Shaping a minibinder against a Schistocerca thioesterase

A phenylalanine sits on a strand near the end of the target chain, offering its ring to several parts of the binder at once. Around it lies a largely hydrophobic sheet, bordered by charged side chains and a loop with two lysines. The target is acyl-coenzyme A thioesterase 13-like isoform X1 from Schistocerca, and the binder is a three-helix protein of 64 residues. All structures and binding effects here are computed, and none has been tested at the bench.

Target sequence: MARQGASYIAAFAKICTEDKGFIRNLRKVRIISAGEGKCRGELTIAEEHQNPLGTMHGGFMATLVDQMSMFALQTHENRPKAVSVNINVSYFKPATTGDEVIIDARTIRAGKKMAFLEVDLIKKKTGELLVKGSHAVFIVSQKTIS

Starting binder: MLLADFLSPEDFAIYLAKVQIYRRRIEALRAAGLKPDQFPDSDFEPEETDPDINRIHDKVLRQL

Computed backbone of the complex, before any changes:
Amino acid sequence: MARQGASYIAAFAKICTEDKGFIRNLRKVRIISAGEGKCRGELTIAEEHQNPLGTMHGGFMATLVDQMSMFALQTHENRPKAVSVNINVSYFKPATTGDEVIIDARTIRAGKKMAFLEVDLIKKKTGELLVKGSHAVFIVSQKTIS
Amino acid sequence: MLLADFLSPEDFAIYLAKVQIYRRRIEALRAAGLKPDQFPDSDFEPEETDPDINRIHDKVLRQL
Repeated sequence: MARQGASYIAAFAKICTEDKGFIRNLRKVRIISAGEGKCRGELTIAEEHQNPLGTMHGGFMATLVDQMSMFALQTHENRPKAVSVNINVSYFKPATTGDEVIIDARTIRAGKKMAFLEVDLIKKKTGELLVKGSHAVFIVSQKTIS
Repeated sequence: MLLADFLSPEDFAIYLAKVQIYRRRIEALRAAGLKPDQFPDSDFEPEETDPDINRIHDKVLRQL
């Protein structure tokens, strides 16, 4: 019997540590659970995640929305291949170095042609909503696998 | 990858406009405390006969 949650967690860690590109910025994210179109991660904010004012960089928060929602979608039963159409990000509260952030990514609706994903970033200590993001994606039709 | 990488600006604008209709419906339901999966798929997907969506999907899939 496949251990889908553990398999997804291992794959995420491998990509973030071995890839030479932009995804390495997520290497300090710990995936707590993954499956059924959902993913929960945690991140302790480090200096590398800061903007010059010492708070969590808004572009990095948008990157978490983008990448974590796509990862969540990949855990969906049909494992659709998707391309991005639009991301919306709303920034409600800052986070600073040392804060723990919960990343709660989920597939809200996955159809044959479109999927709609959401990500919440939450300050773990207080439960405060830091960021709400939405991600609309184009679903590539699944082909029969030989 | 981005959908815009596979489409003309005109085709992308057509697709995005339709996507925003469904996104706004989902957002409205969630703001009201309702779950989108309690409603028929037709509320959140284009019809199977939608000629613009079908043409765009076919065009993108031929590139993949």

That phenylalanine is the target's Phe138. Every target residue we meet is numbered 83 or higher, so lower numbers belong to the binder. Leu3, Tyr15, His57 and Val60 gather around Phe138, while the backbones of Met1 and Leu3 pair with that of Ser84. Helix 1 crosses the sheet from Val85 to Ile108, helix 2 runs past Arg109 and Gly111, and helix 3 reaches from Lys113 to Val140. Each step edits the best design so far, which we call the incumbent.

We begin with Leu64Met, and predicted affinity holds steady. The binder's terminal residue rests against the target's Val140 either way, so one flexible hydrophobic side chain seems able to stand in for another. The starting design remains the incumbent.

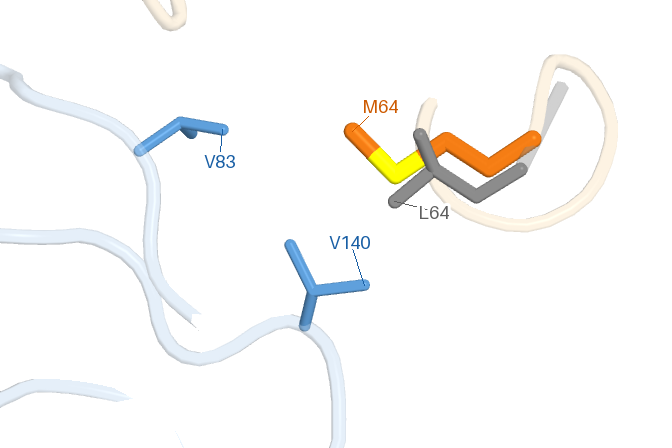
Leu64Met beside target Val83 and Val140, with the old side chain gray, the new one orange and target residues blue. The close-ups each come from a single predicted structure, whose polar contacts are dashed; some don't hold up in repeat predictions, and the text doesn't count them.

Step two combines Val19Ala, Arg23Asn and Ile26Val, and it underperforms in silico. Along helix 1, residue 19 leaves Met114 and Phe116 for Val85, residue 23 trades hydrogen bonds to Asn86 for one to Ser134, and residue 26 keeps its partners. The binder's first residues also lose their backbone pairing with Ser84. Shortening three side chains may reseat the helix at that loop's expense, and the swaps are dropped.

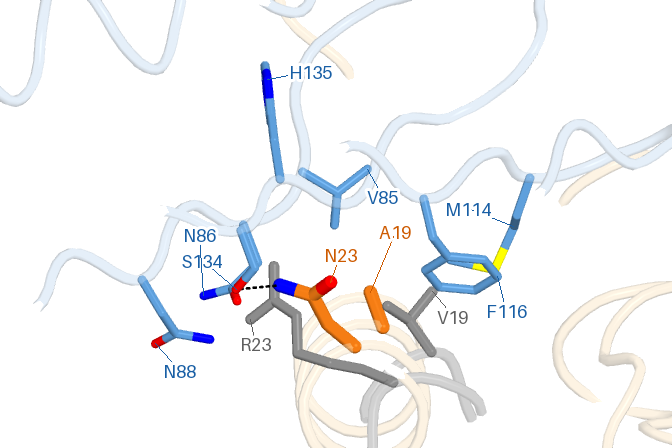
Arg23Asn and Val19Ala among target Val85, Asn86, Met114, Phe116 and Ser134.

With Glu27Asp and Asp41Glu, the design is level with the incumbent by the score. Residue 27 gives up a marginal contact with Ser134, and residue 41 still touches Arg109 but loses its salt bridge. That exposed charge pair appears dispensable, though neither swap is kept.

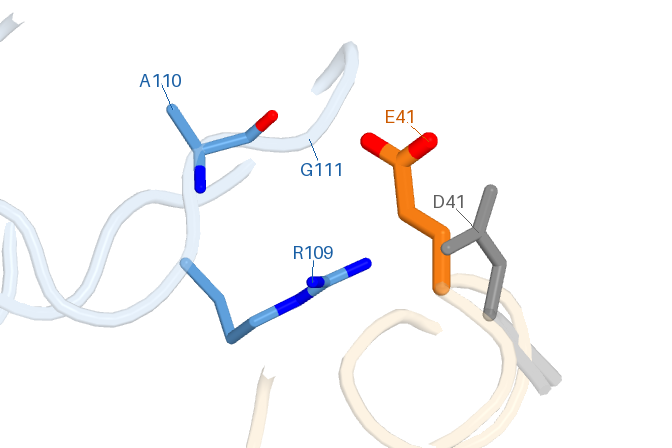
Asp41Glu near target Arg109, Ala110 and Gly111.

Next come Leu3Met, Asp41Glu and Val60Phe, and predicted affinity falls sharply. The variant cannot be placed reliably, so we have only the old contacts to read. Leu3 and Val60 both lean on the target's Phe138, where a longer chain and a bulky ring may fit poorly. Since Asp41Glu was just tolerated, those two are the likelier causes.

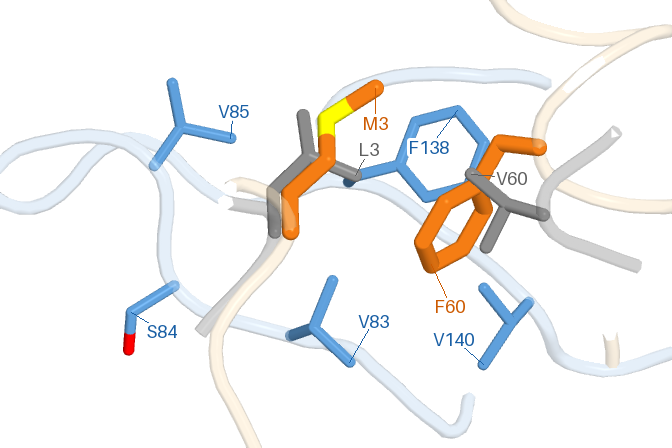
Leu3Met and Val60Phe with target Val83, Val85, Phe138 and Val140.

Step five, His57Tyr with Val60Ser, is inferior by the score, and its binding geometry is uncertain. In the incumbent, both helix 3 residues cover Phe138, and His57 hydrogen-bonds to the backbone of Lys113. Tyrosine may be too long to make that bond, while small, polar serine offers little cover for an aromatic ring.

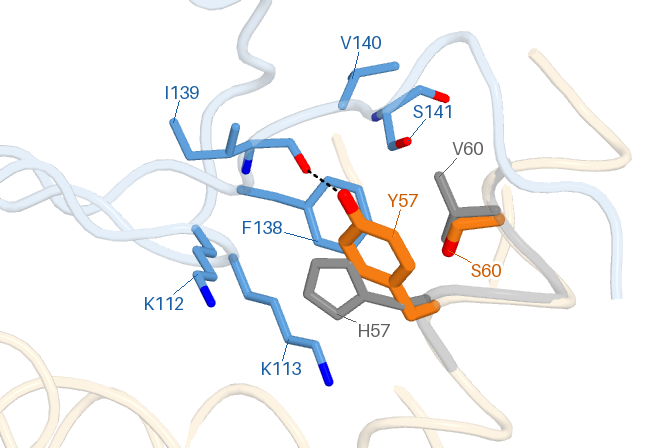
His57Tyr and Val60Ser with target Lys113, Phe138, Ile139 and Val140.

Leu61His leaves predicted affinity about where it was. Histidine lies against the target's Val140 just as leucine does, suggesting that this contact can accept a more polar partner. The incumbent stays.

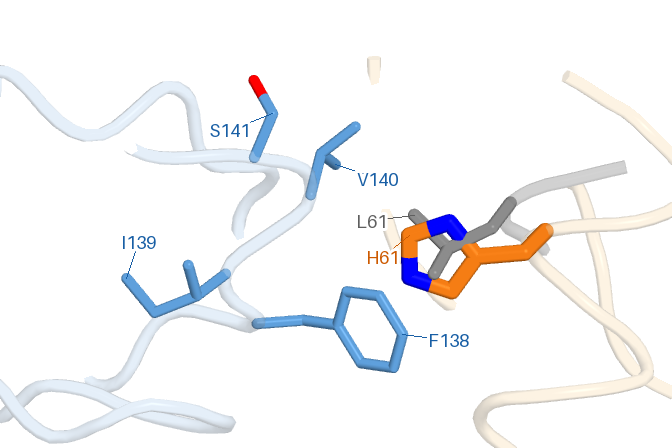
Leu61His alongside target Phe138, Ile139, Val140 and Ser141.

Step seven, Tyr15Trp, ties in silico. The larger ring keeps the contacts with Val85, Met114 and Phe138, and it touches Lys113 without making tyrosine's hydrogen bond to the backbone there. Aromatic coverage probably matters more here than the hydroxyl. We continue with tyrosine.

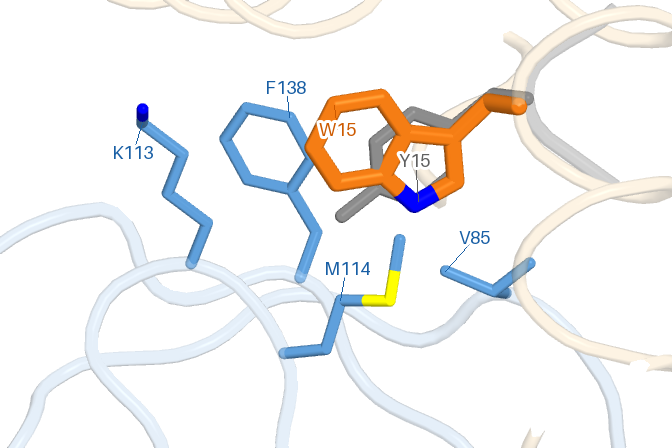
Tyr15Trp amid target Val85, Lys113, Met114 and Phe138.

Now take Leu3Lys on its own: predicted affinity falls. Leucine nestles among Val83, Val85 and Phe138, whereas lysine only grazes Ser84, and the backbone bonds from binder residues 1 and 3 disappear. A charged group seems unwelcome in this hydrophobic patch, and the leucine probably helps hold the backbone in position to pair.

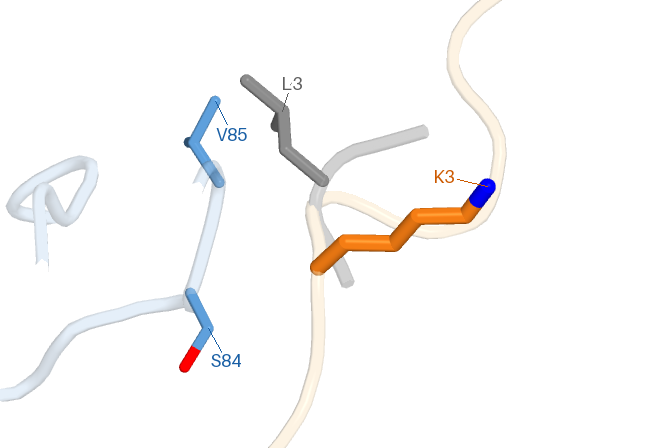
Leu3Lys near target Ser84 and Val85, with the old binder laid onto the new pose.

Arg23Pro together with Pro40Asp underperforms badly in silico. No dependable complex emerges. Arg23 had hydrogen-bonded to Asn86 and lain against Phe116, while Pro40 only brushed Arg109. A proline within helix 1 is the natural suspect because it interrupts helical hydrogen bonding, but the swaps are not tested separately.

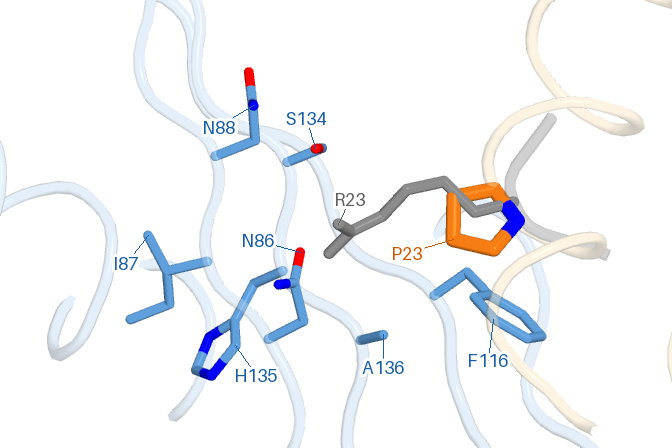
Arg23Pro with target Asn86, Phe116, Ser134 and Ala136.

Step ten is Asp37Glu, and predicted affinity rises. This loop residue goes from scarcely meeting the target's Arg109 to hydrogen-bonding with it through the binder's backbone. Glu45 gains a bond to the backbone of Lys113, while Arg23 loses some contact with Asn86 and Phe116. The charge is unchanged, so the benefit may come from how the loop settles. This design becomes the incumbent.

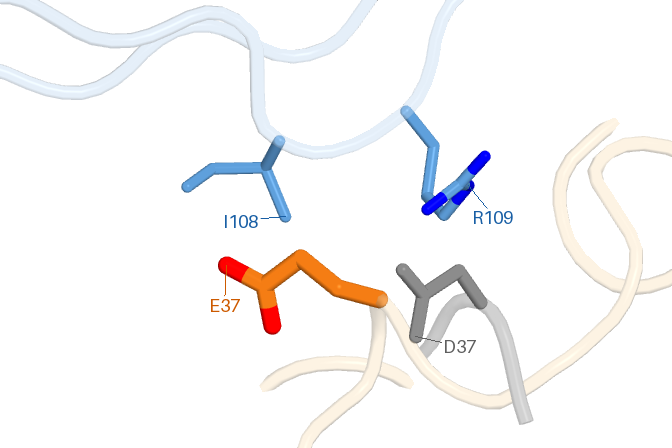
Asp37Glu beside target Ile108 and Arg109.

Against that new incumbent, Tyr22Arg with Ile53Gln is inferior by the score. Arg22 still lies on Met114 and Phe116, and residue 53 stays at the fringe, but Glu37 loses its bond to Arg109 and Pro36 leaves Ile108. An aromatic ring may suit the nonpolar patch better than arginine does, although the contacts at the edited positions do not explain the loss.

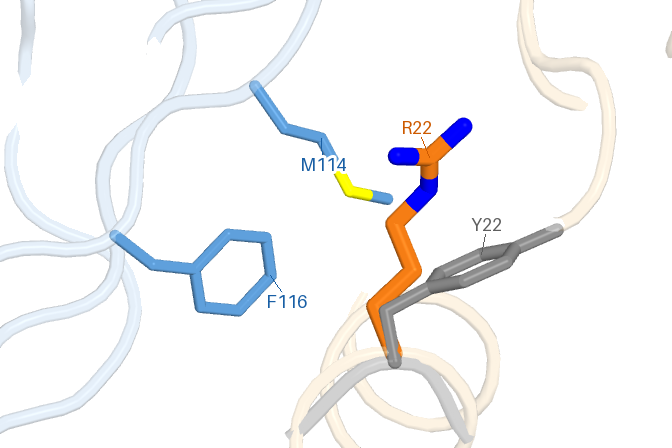
Tyr22Arg with target Met114 and Phe116.

Step twelve brings Phe44Tyr, Glu45Arg and His57Ile, and predicted affinity falls steeply. The new arrangement is unresolved. Before the swaps, Phe44 rests on Arg109, and Glu45 and His57 both hydrogen-bond to the backbone of the target's lysine loop. Arginine would bring positive charge toward Lys112 and Lys113, and an isoleucine side chain cannot hydrogen-bond, so either could contribute.

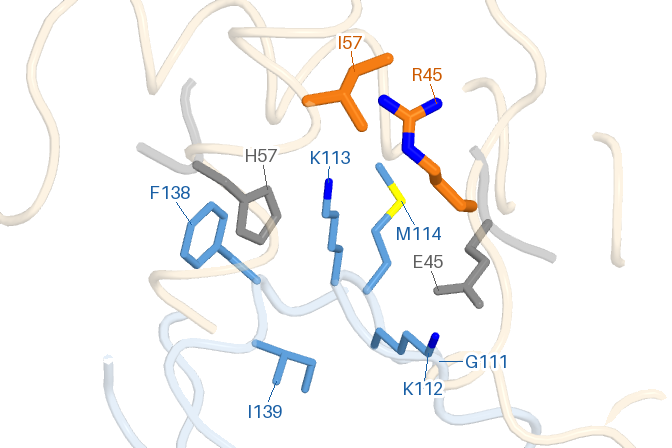
Glu45Arg and His57Ile near target Lys112, Lys113 and Phe138, with the variant laid onto the earlier design's pose.

Ile21Glu paired with Arg30Gln outperforms the incumbent in silico. Arg30 forms a salt bridge with Glu118 but also sits close to the target's Arg106. Neutral glutamine hydrogen-bonds to Glu118 and plausibly relieves that repulsion. Elsewhere, Glu47 gains a salt bridge with Arg109 and a bond to the Lys113 backbone, while Met1, Tyr15 and Arg23 lose hydrogen bonds. Residue 21 has no lasting target contact in either form, though it could act indirectly. Both swaps are carried forward.

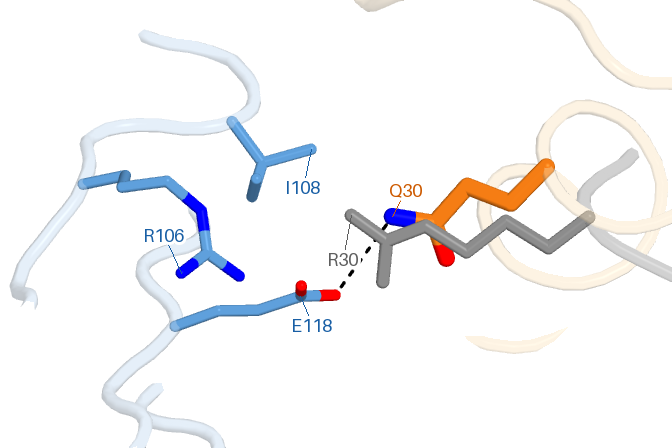
Arg30Gln among target Arg106, Ile108 and Glu118.

Step fourteen, with Leu3Gln, Pro36Asp and Leu64Phe, is far inferior by the score. It yields no trustworthy placement. Leu3 and Pro36 had both met hydrophobic surface, the latter at Ile108, and polar replacements would probably match it poorly. We cannot separate out the effect of a larger residue 64 near Val140.

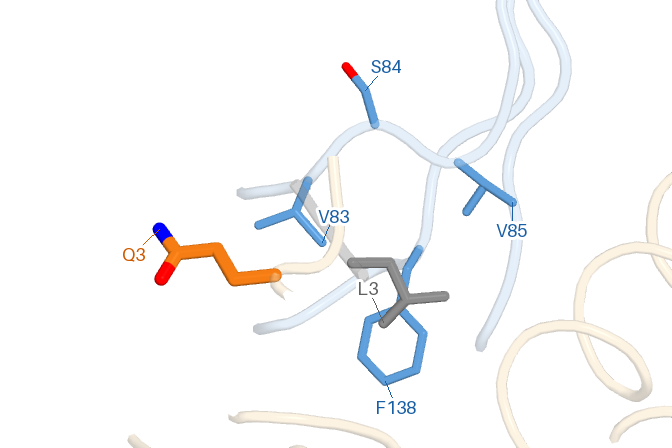
Leu3Gln with target Val83, Ser84, Val85 and Phe138, the variant laid onto the earlier design's pose.

Glu48Leu alone makes no appreciable difference to predicted affinity. The salt bridge with the target's Lys112 goes, but leucine still lies against that lysine, presumably along its hydrocarbon stem. The incumbent keeps its glutamate.

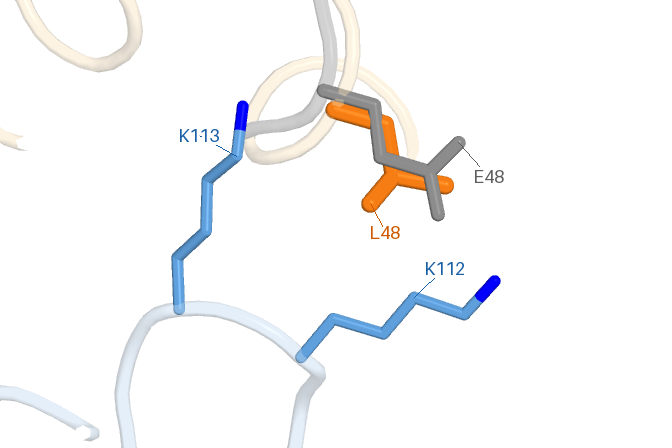
Glu48Leu next to target Lys112 and Lys113.

Step sixteen joins Val19Ala, Tyr22Phe and Glu48Leu, and predicted affinity rises substantially. Ala19 only skims Met114, Phe116 and Ala136, Phe22 keeps the ring contact with Met114 and Phe116, and Leu48 stays on Lys112. Meanwhile Arg23 gains a hydrogen bond to the backbone of Leu117, and Glu47 gains one to that of Lys112. Trimming helix 1 may let the binder sit more snugly. Yet Val19Ala was also part of a losing combination, and Glu48Leu alone was neutral, so the credit belongs to the set. All three enter the incumbent.

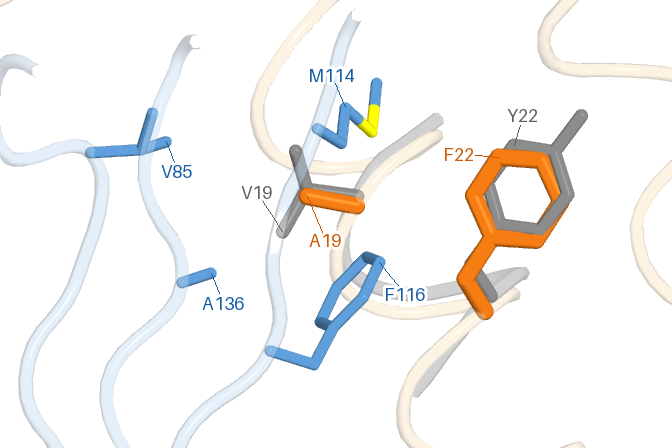
Val19Ala and Tyr22Phe facing target Val85, Met114, Phe116 and Ala136.

With Ala19Phe and Val60Gln, the design underperforms by a wide margin in silico. Its position on the target is unclear. Residue 19 faces the sheet, where a phenyl ring may find no room, and glutamine at 60 would put a polar group against Phe138.

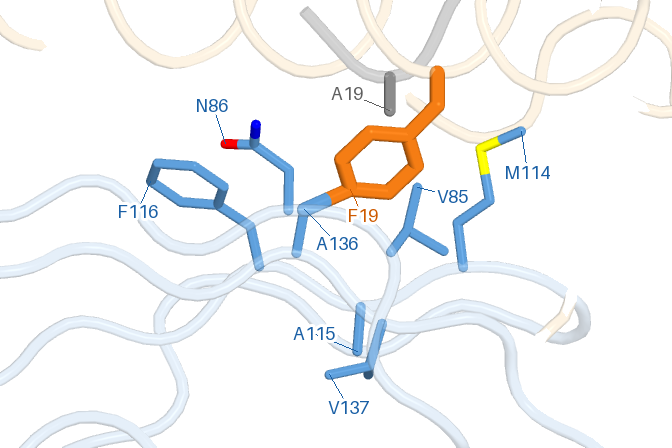
Ala19Phe with target Val85, Met114, Phe116 and Ala136.

Step eighteen pairs Leu3Asn with Phe12Val and is much inferior by the score. Neither new residue keeps a stable hold on the target, so their packing around Val85 is lost. Leu2 takes over the pairing with Ser84 and touches Val85, but Met1 leaves Val83, and Arg23 lets go of Phe116 and Leu117. The shifted loop appears to be a poor substitute.

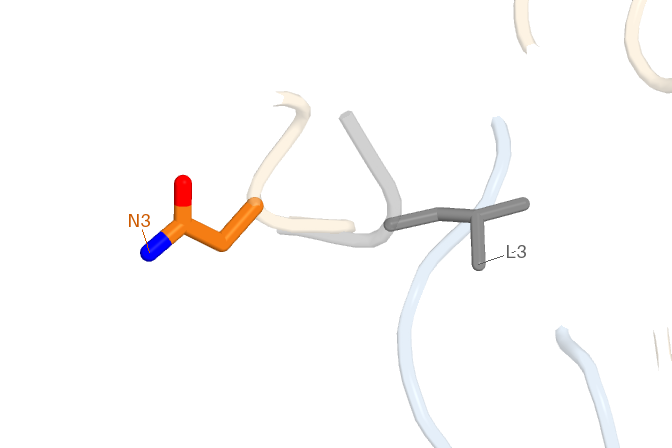
Leu3Asn, with the old binder laid onto the new pose.

The best design overall is therefore the one from step sixteen, carrying Val19Ala, Ile21Glu, Tyr22Phe, Arg30Gln, Asp37Glu and Glu48Leu. It far outperforms the start in silico, and its interface is predicted with confidence.

Final binder: MLLADFLSPEDFAIYLAKAQEFRRRIEALQAAGLKPEQFPDSDFEPELTDPDINRIHDKVLRQL

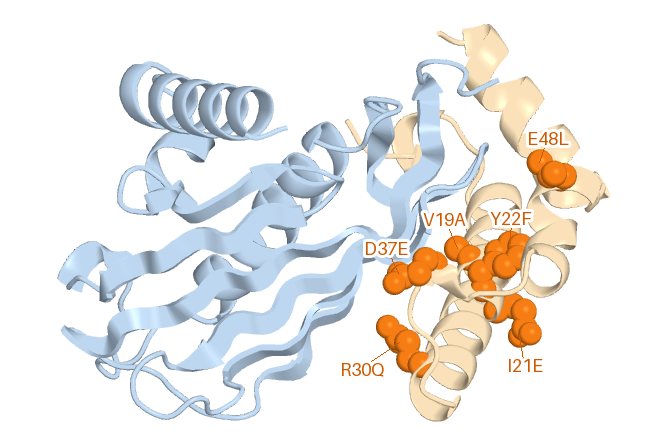
The whole final complex, with the target pale blue, the binder pale orange and side chains that differ from the start as orange spheres.

So what does this target want? The predictions favor hydrophobic cover for its sheet. The clearest case is the binder's Leu3, seated among Val83, Val85 and Phe138 with its backbone paired to Ser84. Phe12, an aromatic residue at 15, His57 and Val60 complete that patch. Over Met114 and Phe116, the favored combination is a small residue at 19 and phenylalanine at 22, with Ile26 and Pro36 extending the cover to Ile108.

Around the rim, the predictions favor a neutral hydrogen-bonding side chain at 30, near the target's Arg106 and Glu118, and glutamate at 37. In the best model, Arg23 pairs with Glu118, and Glu47 engages Arg109 and the backbone of the lysine loop. Positions 48, 61 and 64 each tolerate a different side chain. The predictions disfavor lysine at 3 and, on the less direct evidence of combined swaps, other polar residues at 3 or 60, bulk at 19 or 60, proline within helix 1, replacement of His57, and added positive charge at 22 or 45.